# Substitutions in a nanobody directed at a Streptomyces DUF2442 protein

The starting design was a 125-residue nanobody (VHH) that sat against a DUF2442 domain-containing protein from Streptomyces, mainly through CDR2 and CDR3. All structures were computed, and every statement about binding comes from a prediction rather than a measurement.

Target sequence: MEHAPIVVHRIAPSGGRRVTIRVGGTETVLGVAHKDADLIEFLRRVELPDPDELVFGDSTAIEWQADGPHVYEAEDEPPPADLP

Starting nanobody: EVQLLESGGGEVQPGGSLRLSCAASGFAFSKNIMSWYRQAPGKQREWVSTIFATGFTLYAESVKGRFTISRDNAKNTLYLQMSSLRAEDTAVYYCAKSRPLDDVTLEQLFKPDYWGQGTLVTVKP

Here is the predicted structure of the unmutated complex.
Amino acid sequence: MEHAPIVVHRIAPSGGRRVTIRVGGTETVLGVAHKDADLIEFLRRVELPDPDELVFGDSTAIEWQADGPHVYEAEDEPPPADLP
Amino acid sequence: EVQLLESGGGEVQPGGSLRLSCAASGFAFSKNIMSWYRQAPGKQREWVSTIFATGFTLYAESVKGRFTISRDNAKNTLYLQMSSLRAEDTAVYYCAKSRPLDDVTLEQLFKPDYWGQGTLVTVKP
């Protein structure tokens, strides 16, 4: 089973998404991204080529867990109607 | 020929400090991603820390805040400053050079292509 080297975790309750990288089979934190530009900067720091293209081209090098790509805040969905 | 020669290992009391060095030759040191790994007796080799050519550093959670990776490109030398050492830090420590990225693949990202012979760090019980 292949795993993406970059993992963007679900949107945190405080907003933003924890971003991790796998190095030598070990996962470590790059930072918390609040927008695509933050993620691009993290990828640039670790010298991935063409970080803009990796992020905007939806590369398989990036795994977006739980929540969809390019969103960093919880949706403001109305609460469900009162249940009986 | 790529050579990586570690030194600075030794015996230390818990809470003590050591600085490991890795003298590098045979490649463009300043342009390479460099790492430290360690292997405790009976365990698999594990990643400790990486320093990128950009100067950005990453650490395994088990050493974060206690170990500092650095490099001196003028001397072609990689360092690991270890502090607050614990018994579980006892291991052979290896300097490692990562292969250059050709294309991003999951299996090849930062994978080392050359290793040193290792230097033993023993933290007394």

Numbering is sequential along each chain, not by an antibody scheme, and residues belong to the nanobody unless marked as the target's.

I33, F52, A53, T54 and F56 gathered around target R45, V46 and E47, where a helix gives way to a loop. W47 and L58 lay on the target strands bearing V23, T26, T28 and L30. In CDR3, L106, L109 and F110 met nonpolar target residues, including P5, I21, V46 and L48.

## Trial 1

T54->W ranked far worse than the start, which remained the incumbent. The threonine had hydrogen-bonded to the backbone of target R45 and rested against target E47. The variant could not be placed reliably, possibly because the indole did not fit there.

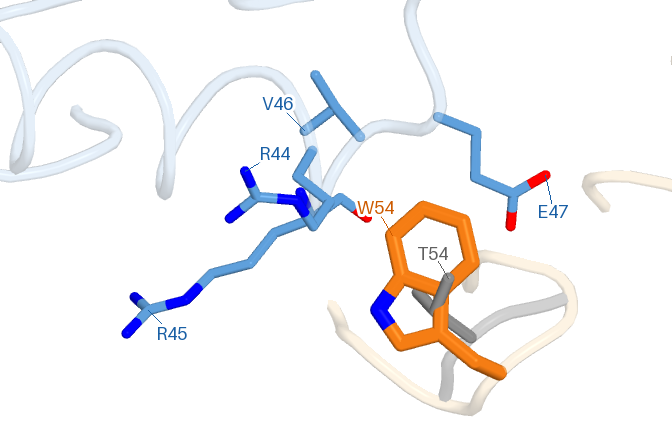
T54->W overlaid on the earlier pose near target R45 and E47, with the old side chain gray, the new one orange and target residues blue. These views use one predicted model apiece and draw its polar contacts as dashes; the text follows the consensus of the predictions, so the two can differ.

## Trial 2

Together, I33->V, F52->E, L58->D and Y59->L gave a far poorer predicted binder, with no dependable pose. Carboxylates replaced side chains that had covered target V46, E47, T28 and L30. Buried charge and repulsion from target E47 are plausible causes, although no substitution was isolated.

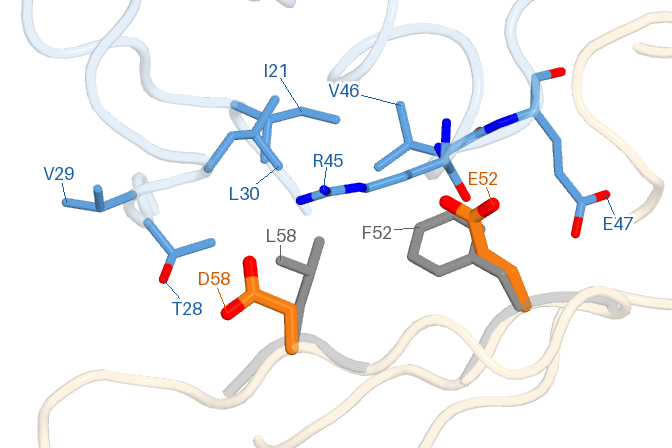
L58->D and F52->E overlaid on the earlier pose near target T28, L30, V46 and E47.

## Trial 3

F52->G, A53->H, L58->D and V104->W were predicted to impair binding severely. No convincing complex emerged. V104 had made no steady contact, so suspicion fell more on CDR2, which lost its ring against target V46 and E47 and gained a charge beside target L30.

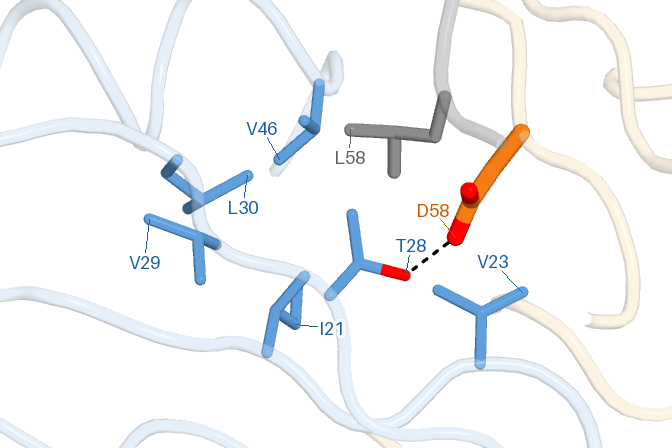
L58->D with target V23, T28 and L30.

## Trial 4

The combination of A53->S, S98->L, L101->P and Q108->E ranked better and became the incumbent. S53 kept the backbone hydrogen bond to target E47 and added one through its hydroxyl, a good partner for a carboxylate. P101 settled against the same glutamate, which L101 had only grazed.

L98 and E108 made no steady contact. T54 lost its backbone bond to target E47, and L106 and L109 left target P5. Better engagement of the glutamate may explain the gain, but the credit belongs to the set.

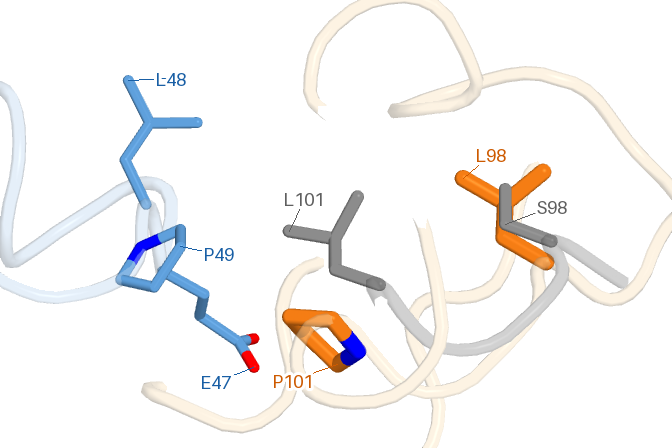
L101->P and S98->L with target E47, L48 and P49.

## Trial 5

With I33->A, F52->Y, L58->V and Y59->S, the modelled interaction got weaker. Y52 preserved the phenylalanine's contacts, but A33 scarcely reached target E47 and V58 lost target L30. Hydrogen bonds from K64 and the S59 backbone to target T28 apparently did not make up for the shorter nonpolar side chains.

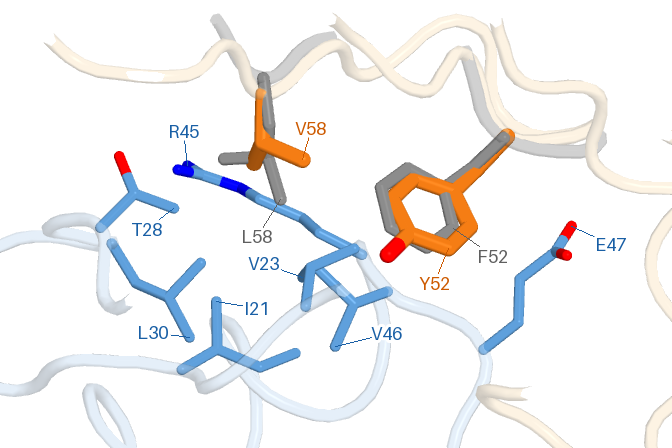
L58->V and F52->Y with target T28, L30, V46 and E47.

## Trial 6

L58->K alone ranked far worse. Leucine had lain across target T28 and L30, whereas the lysine variant had no reliable placement. This largely nonpolar strand surface probably accommodates a charged group poorly.

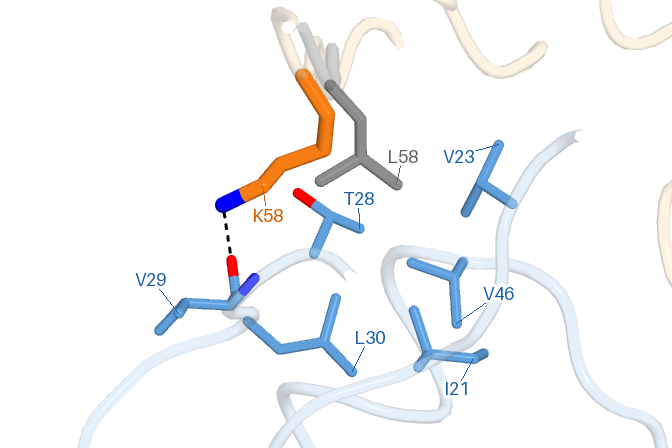
L58->K beside target V23, T28 and L30.

## Trial 7

The I33->F variant was expected to be a weaker binder. Phenylalanine still leaned on target E47, while T54 regained its backbone bond to that residue and K64 bonded to target T28. The contacts did not explain the decline.

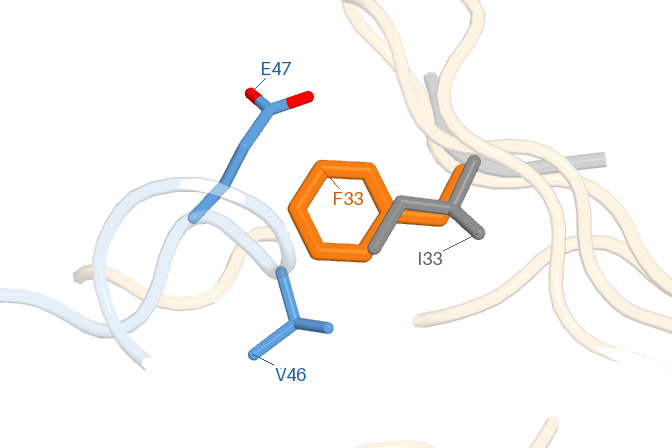
I33->F beside target V46 and E47.

## Trial 8

F110->A was predicted to impair binding. The ring had sat among target I21, V23, V46 and L48, none of which alanine held. L109 took up contact with target I21 and V46, but seemingly could not replace the ring on this hydrophobic patch.

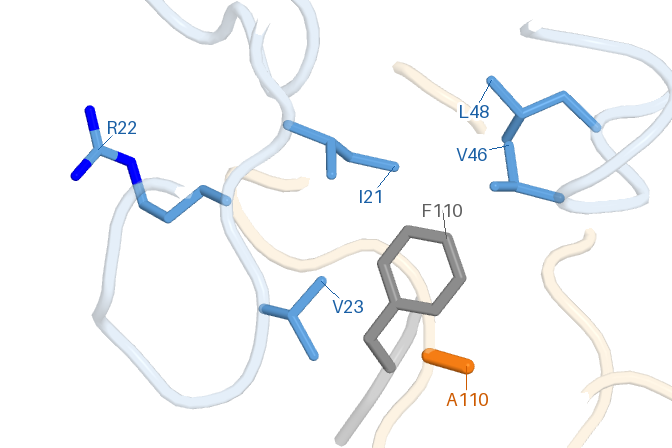
F110->A with target I21, V23, V46 and L48.

## Trial 9

I33->H, T50->I, F52->N and Y59->S ranked far worse. New hydrogen bonds joined H33 to target E47, N52 to the backbone of target R45, and the S59 backbone to target T28. However, position 52 no longer covered target V46 and E47, F56 left target L30, and T54 lost its bond to target R45. Polar contacts appeared a poor exchange for that packing.

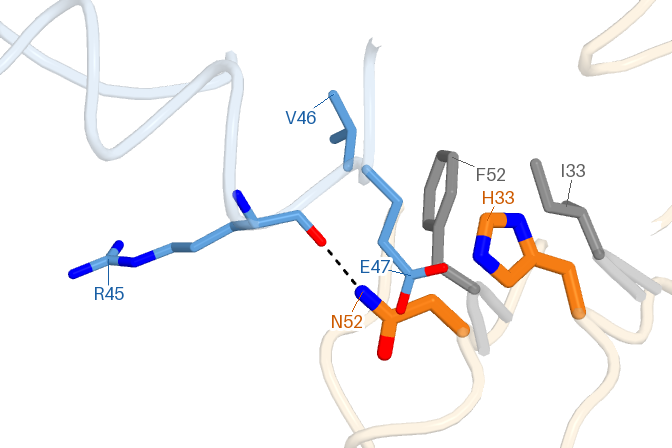
F52->N and I33->H with target R45, V46 and E47.

## Trial 10

S53->A, P101->L, L106->P and E107->D produced a poorer predicted binder. L101 lay against target E47 and L48, P106 retained target A61, and D107 eased the close approach of like charges at target E2. Loss of the serine hydroxyl's bond to target E47 is a plausible cause, consistent with trial 4 but not separately tested.

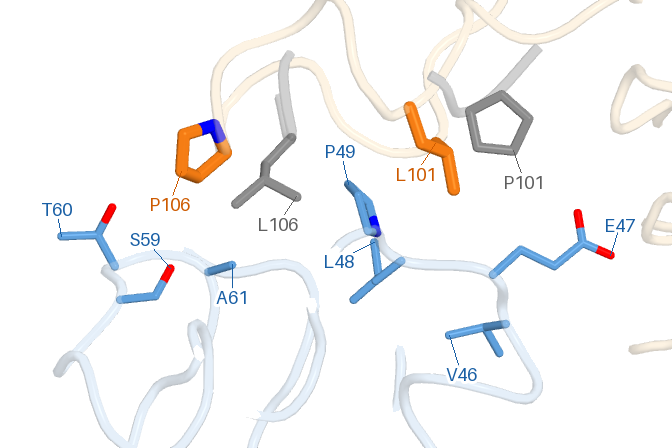
L106->P and P101->L with target E47, L48 and A61.

## Trial 11

T54->Y left the ranking about the same and was not kept. Tyrosine traded the hydrogen bond to the backbone of target R45 for packing against target E47, while Y37 and L109 gained contacts. That bond therefore seemed replaceable. Bulk alone would not explain trial 1, where both ring shape and background sequence differed.

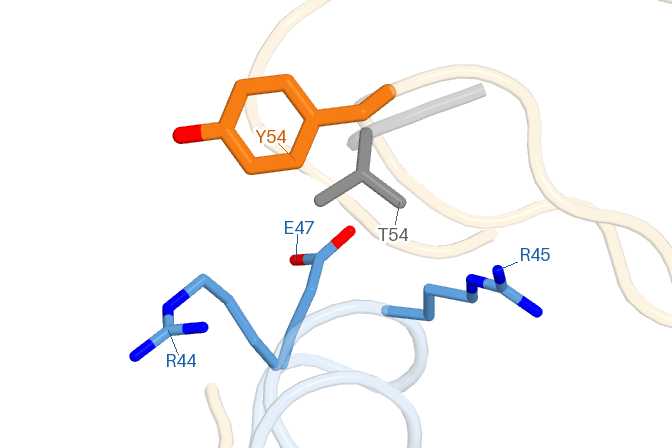
T54->Y beside target R44, R45 and E47.

## Trial 12

Predicted binding was essentially unchanged by F52->M, and the incumbent stayed. Methionine covered target V46 and E47 as phenylalanine had, although W47, T54 and F56 lost some contact. A sizeable nonpolar side chain appeared sufficient here, even without a ring.

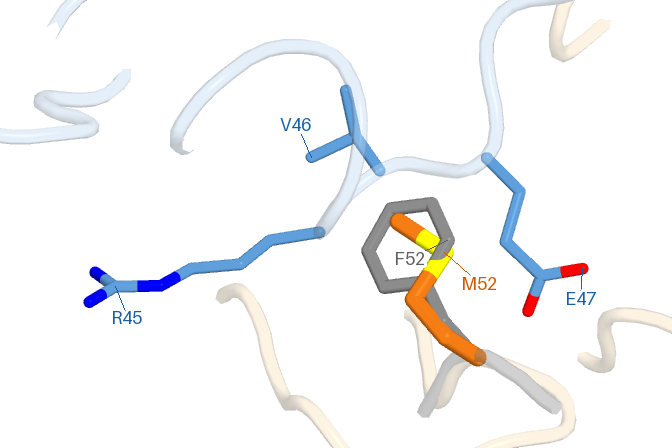
F52->M beside target R45, V46 and E47.

## Trial 13

After S53->R, T54->S, L58->N and L106->E, the modelled interaction got much weaker. R53 formed a salt bridge with target E47 and E106 bonded to the backbone of target G25. The nanobody shifted, however, with N58 losing target L30 and W47 losing target V23. Reduced nonpolar cover of the strands may have outweighed the new polar contacts.

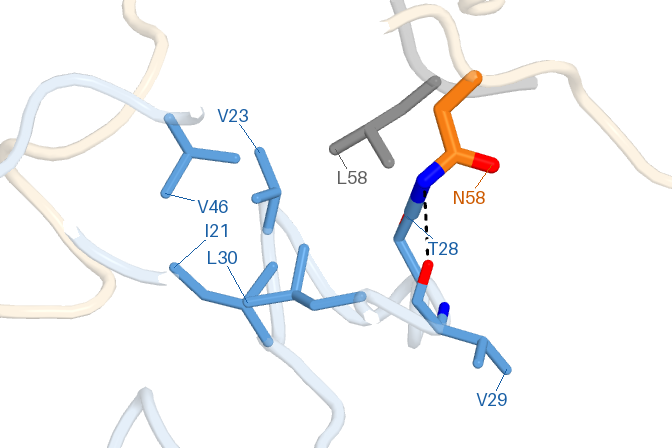
L58->N with target V23, T28 and L30.

## Trial 14

F52->D, F56->E, L58->V and F110->E ranked far worse, and no trustworthy pose was found. Each replaced phenylalanine had touched target V46. Ringing that valine with carboxylates, next to acidic target E47, probably combined lost packing with repulsion.

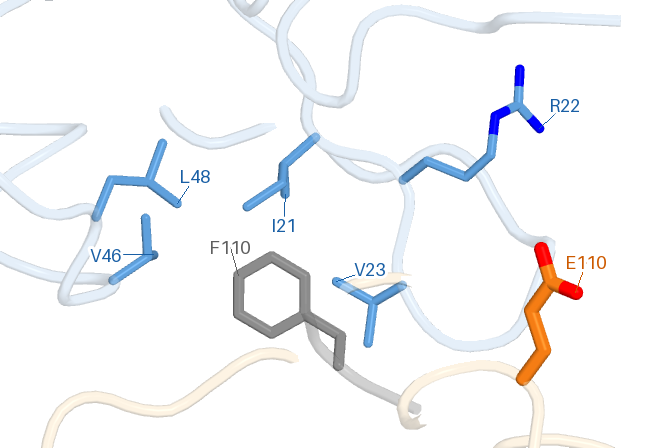
F110->E overlaid on the earlier pose near target I21, V23, V46 and L48.

## Trial 15

The variant carrying F52->L, S53->P, L58->N and L106->R was expected to be a much weaker binder. Its placement was too uncertain to read contacts. Proline lacks the hydroxyl and backbone NH that serine could offer target E47, and asparagine is a polar match for nonpolar target L30, so either may have contributed.

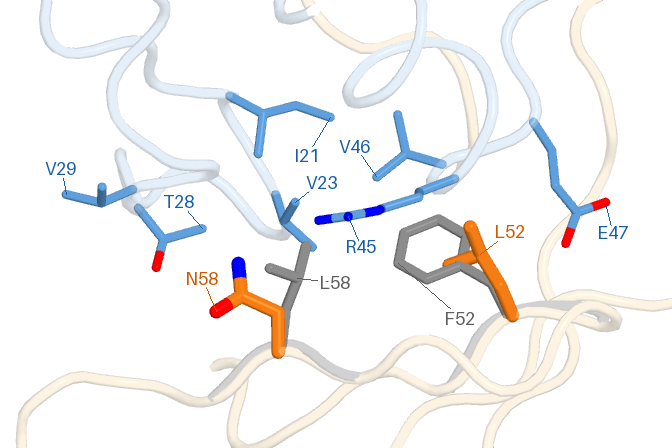
L58->N and F52->L overlaid on the earlier pose near target T28, V46 and E47.

## Trial 16

E107->K ranked level with the incumbent and was not carried forward. It removed a negative charge near target E2, but lysine found no steady partner. That repulsion presumably mattered little.

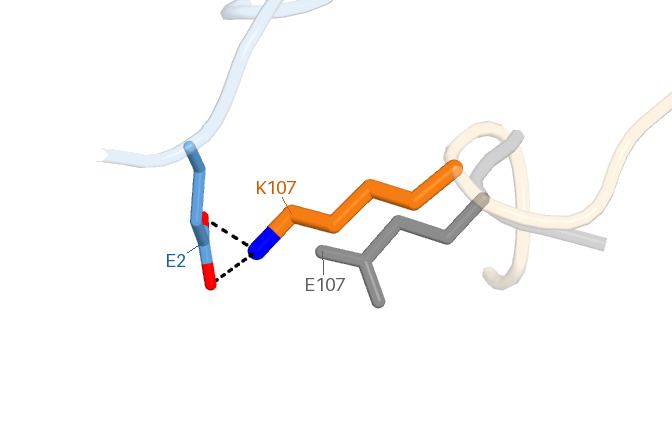
E107->K with target E2.

## Trial 17

L98->S, restoring the starting residue, was predicted to improve binding and gave the new incumbent. Neither side chain made steady contact with the target. Elsewhere, P100 came against target E47 and V104 against target L48 and P49, while W47, F56 and L106 released target T26, L30 and A61, respectively. The effect was probably indirect, through the conformation of CDR3.

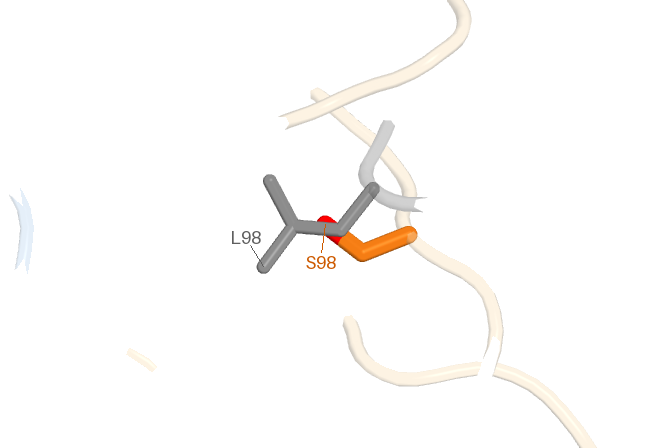
Close-up of L98->S, with no target residue near enough to be drawn.

## The best design and what the target favors

The trial 17 variant was the best overall and ranked far better than the start, with a confidently predicted interface. It carried A53->S, L101->P and Q108->E.

Final nanobody: EVQLLESGGGEVQPGGSLRLSCAASGFAFSKNIMSWYRQAPGKQREWVSTIFSTGFTLYAESVKGRFTISRDNAKNTLYLQMSSLRAEDTAVYYCAKSRPPDDVTLEELFKPDYWGQGTLVTVKP

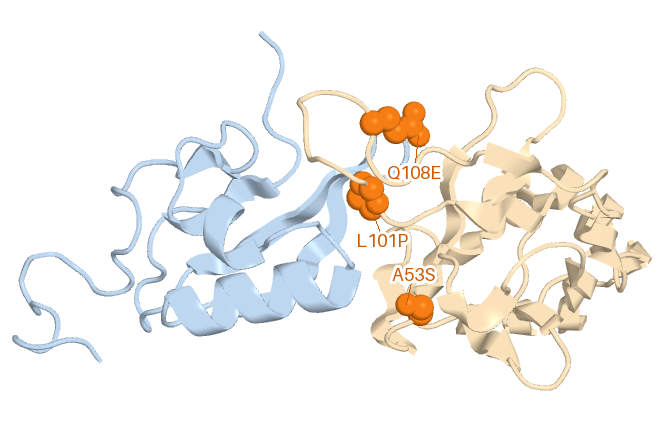
The whole final complex, with the target pale blue, the nanobody pale orange and side chains differing from the start as orange spheres.

The predictions favored nonpolar cover of the target's strands and helix end: a large hydrophobic side chain at 110 for target I21, V23, V46 and L48, leucine at 58 for target T28 and L30, and phenylalanine or methionine at 52 for target V46 and E47. W47, F56, V104 and L109 completed this surface, though none was tested alone.

Around target E47, the favored designs had a small hydrogen-bond donor at 53 and isoleucine rather than phenylalanine at 33. Position 54 accepted threonine or tyrosine, and serine was preferred to leucine at 98, away from the target.

The predictions argued against lysine at 58, alanine at 110 and, in the starting background, tryptophan at 54. More broadly, they disfavored combinations that replaced the hydrophobic side chains at 52, 56, 58 or 110 with charged or small polar ones, even when new hydrogen bonds or a salt bridge formed.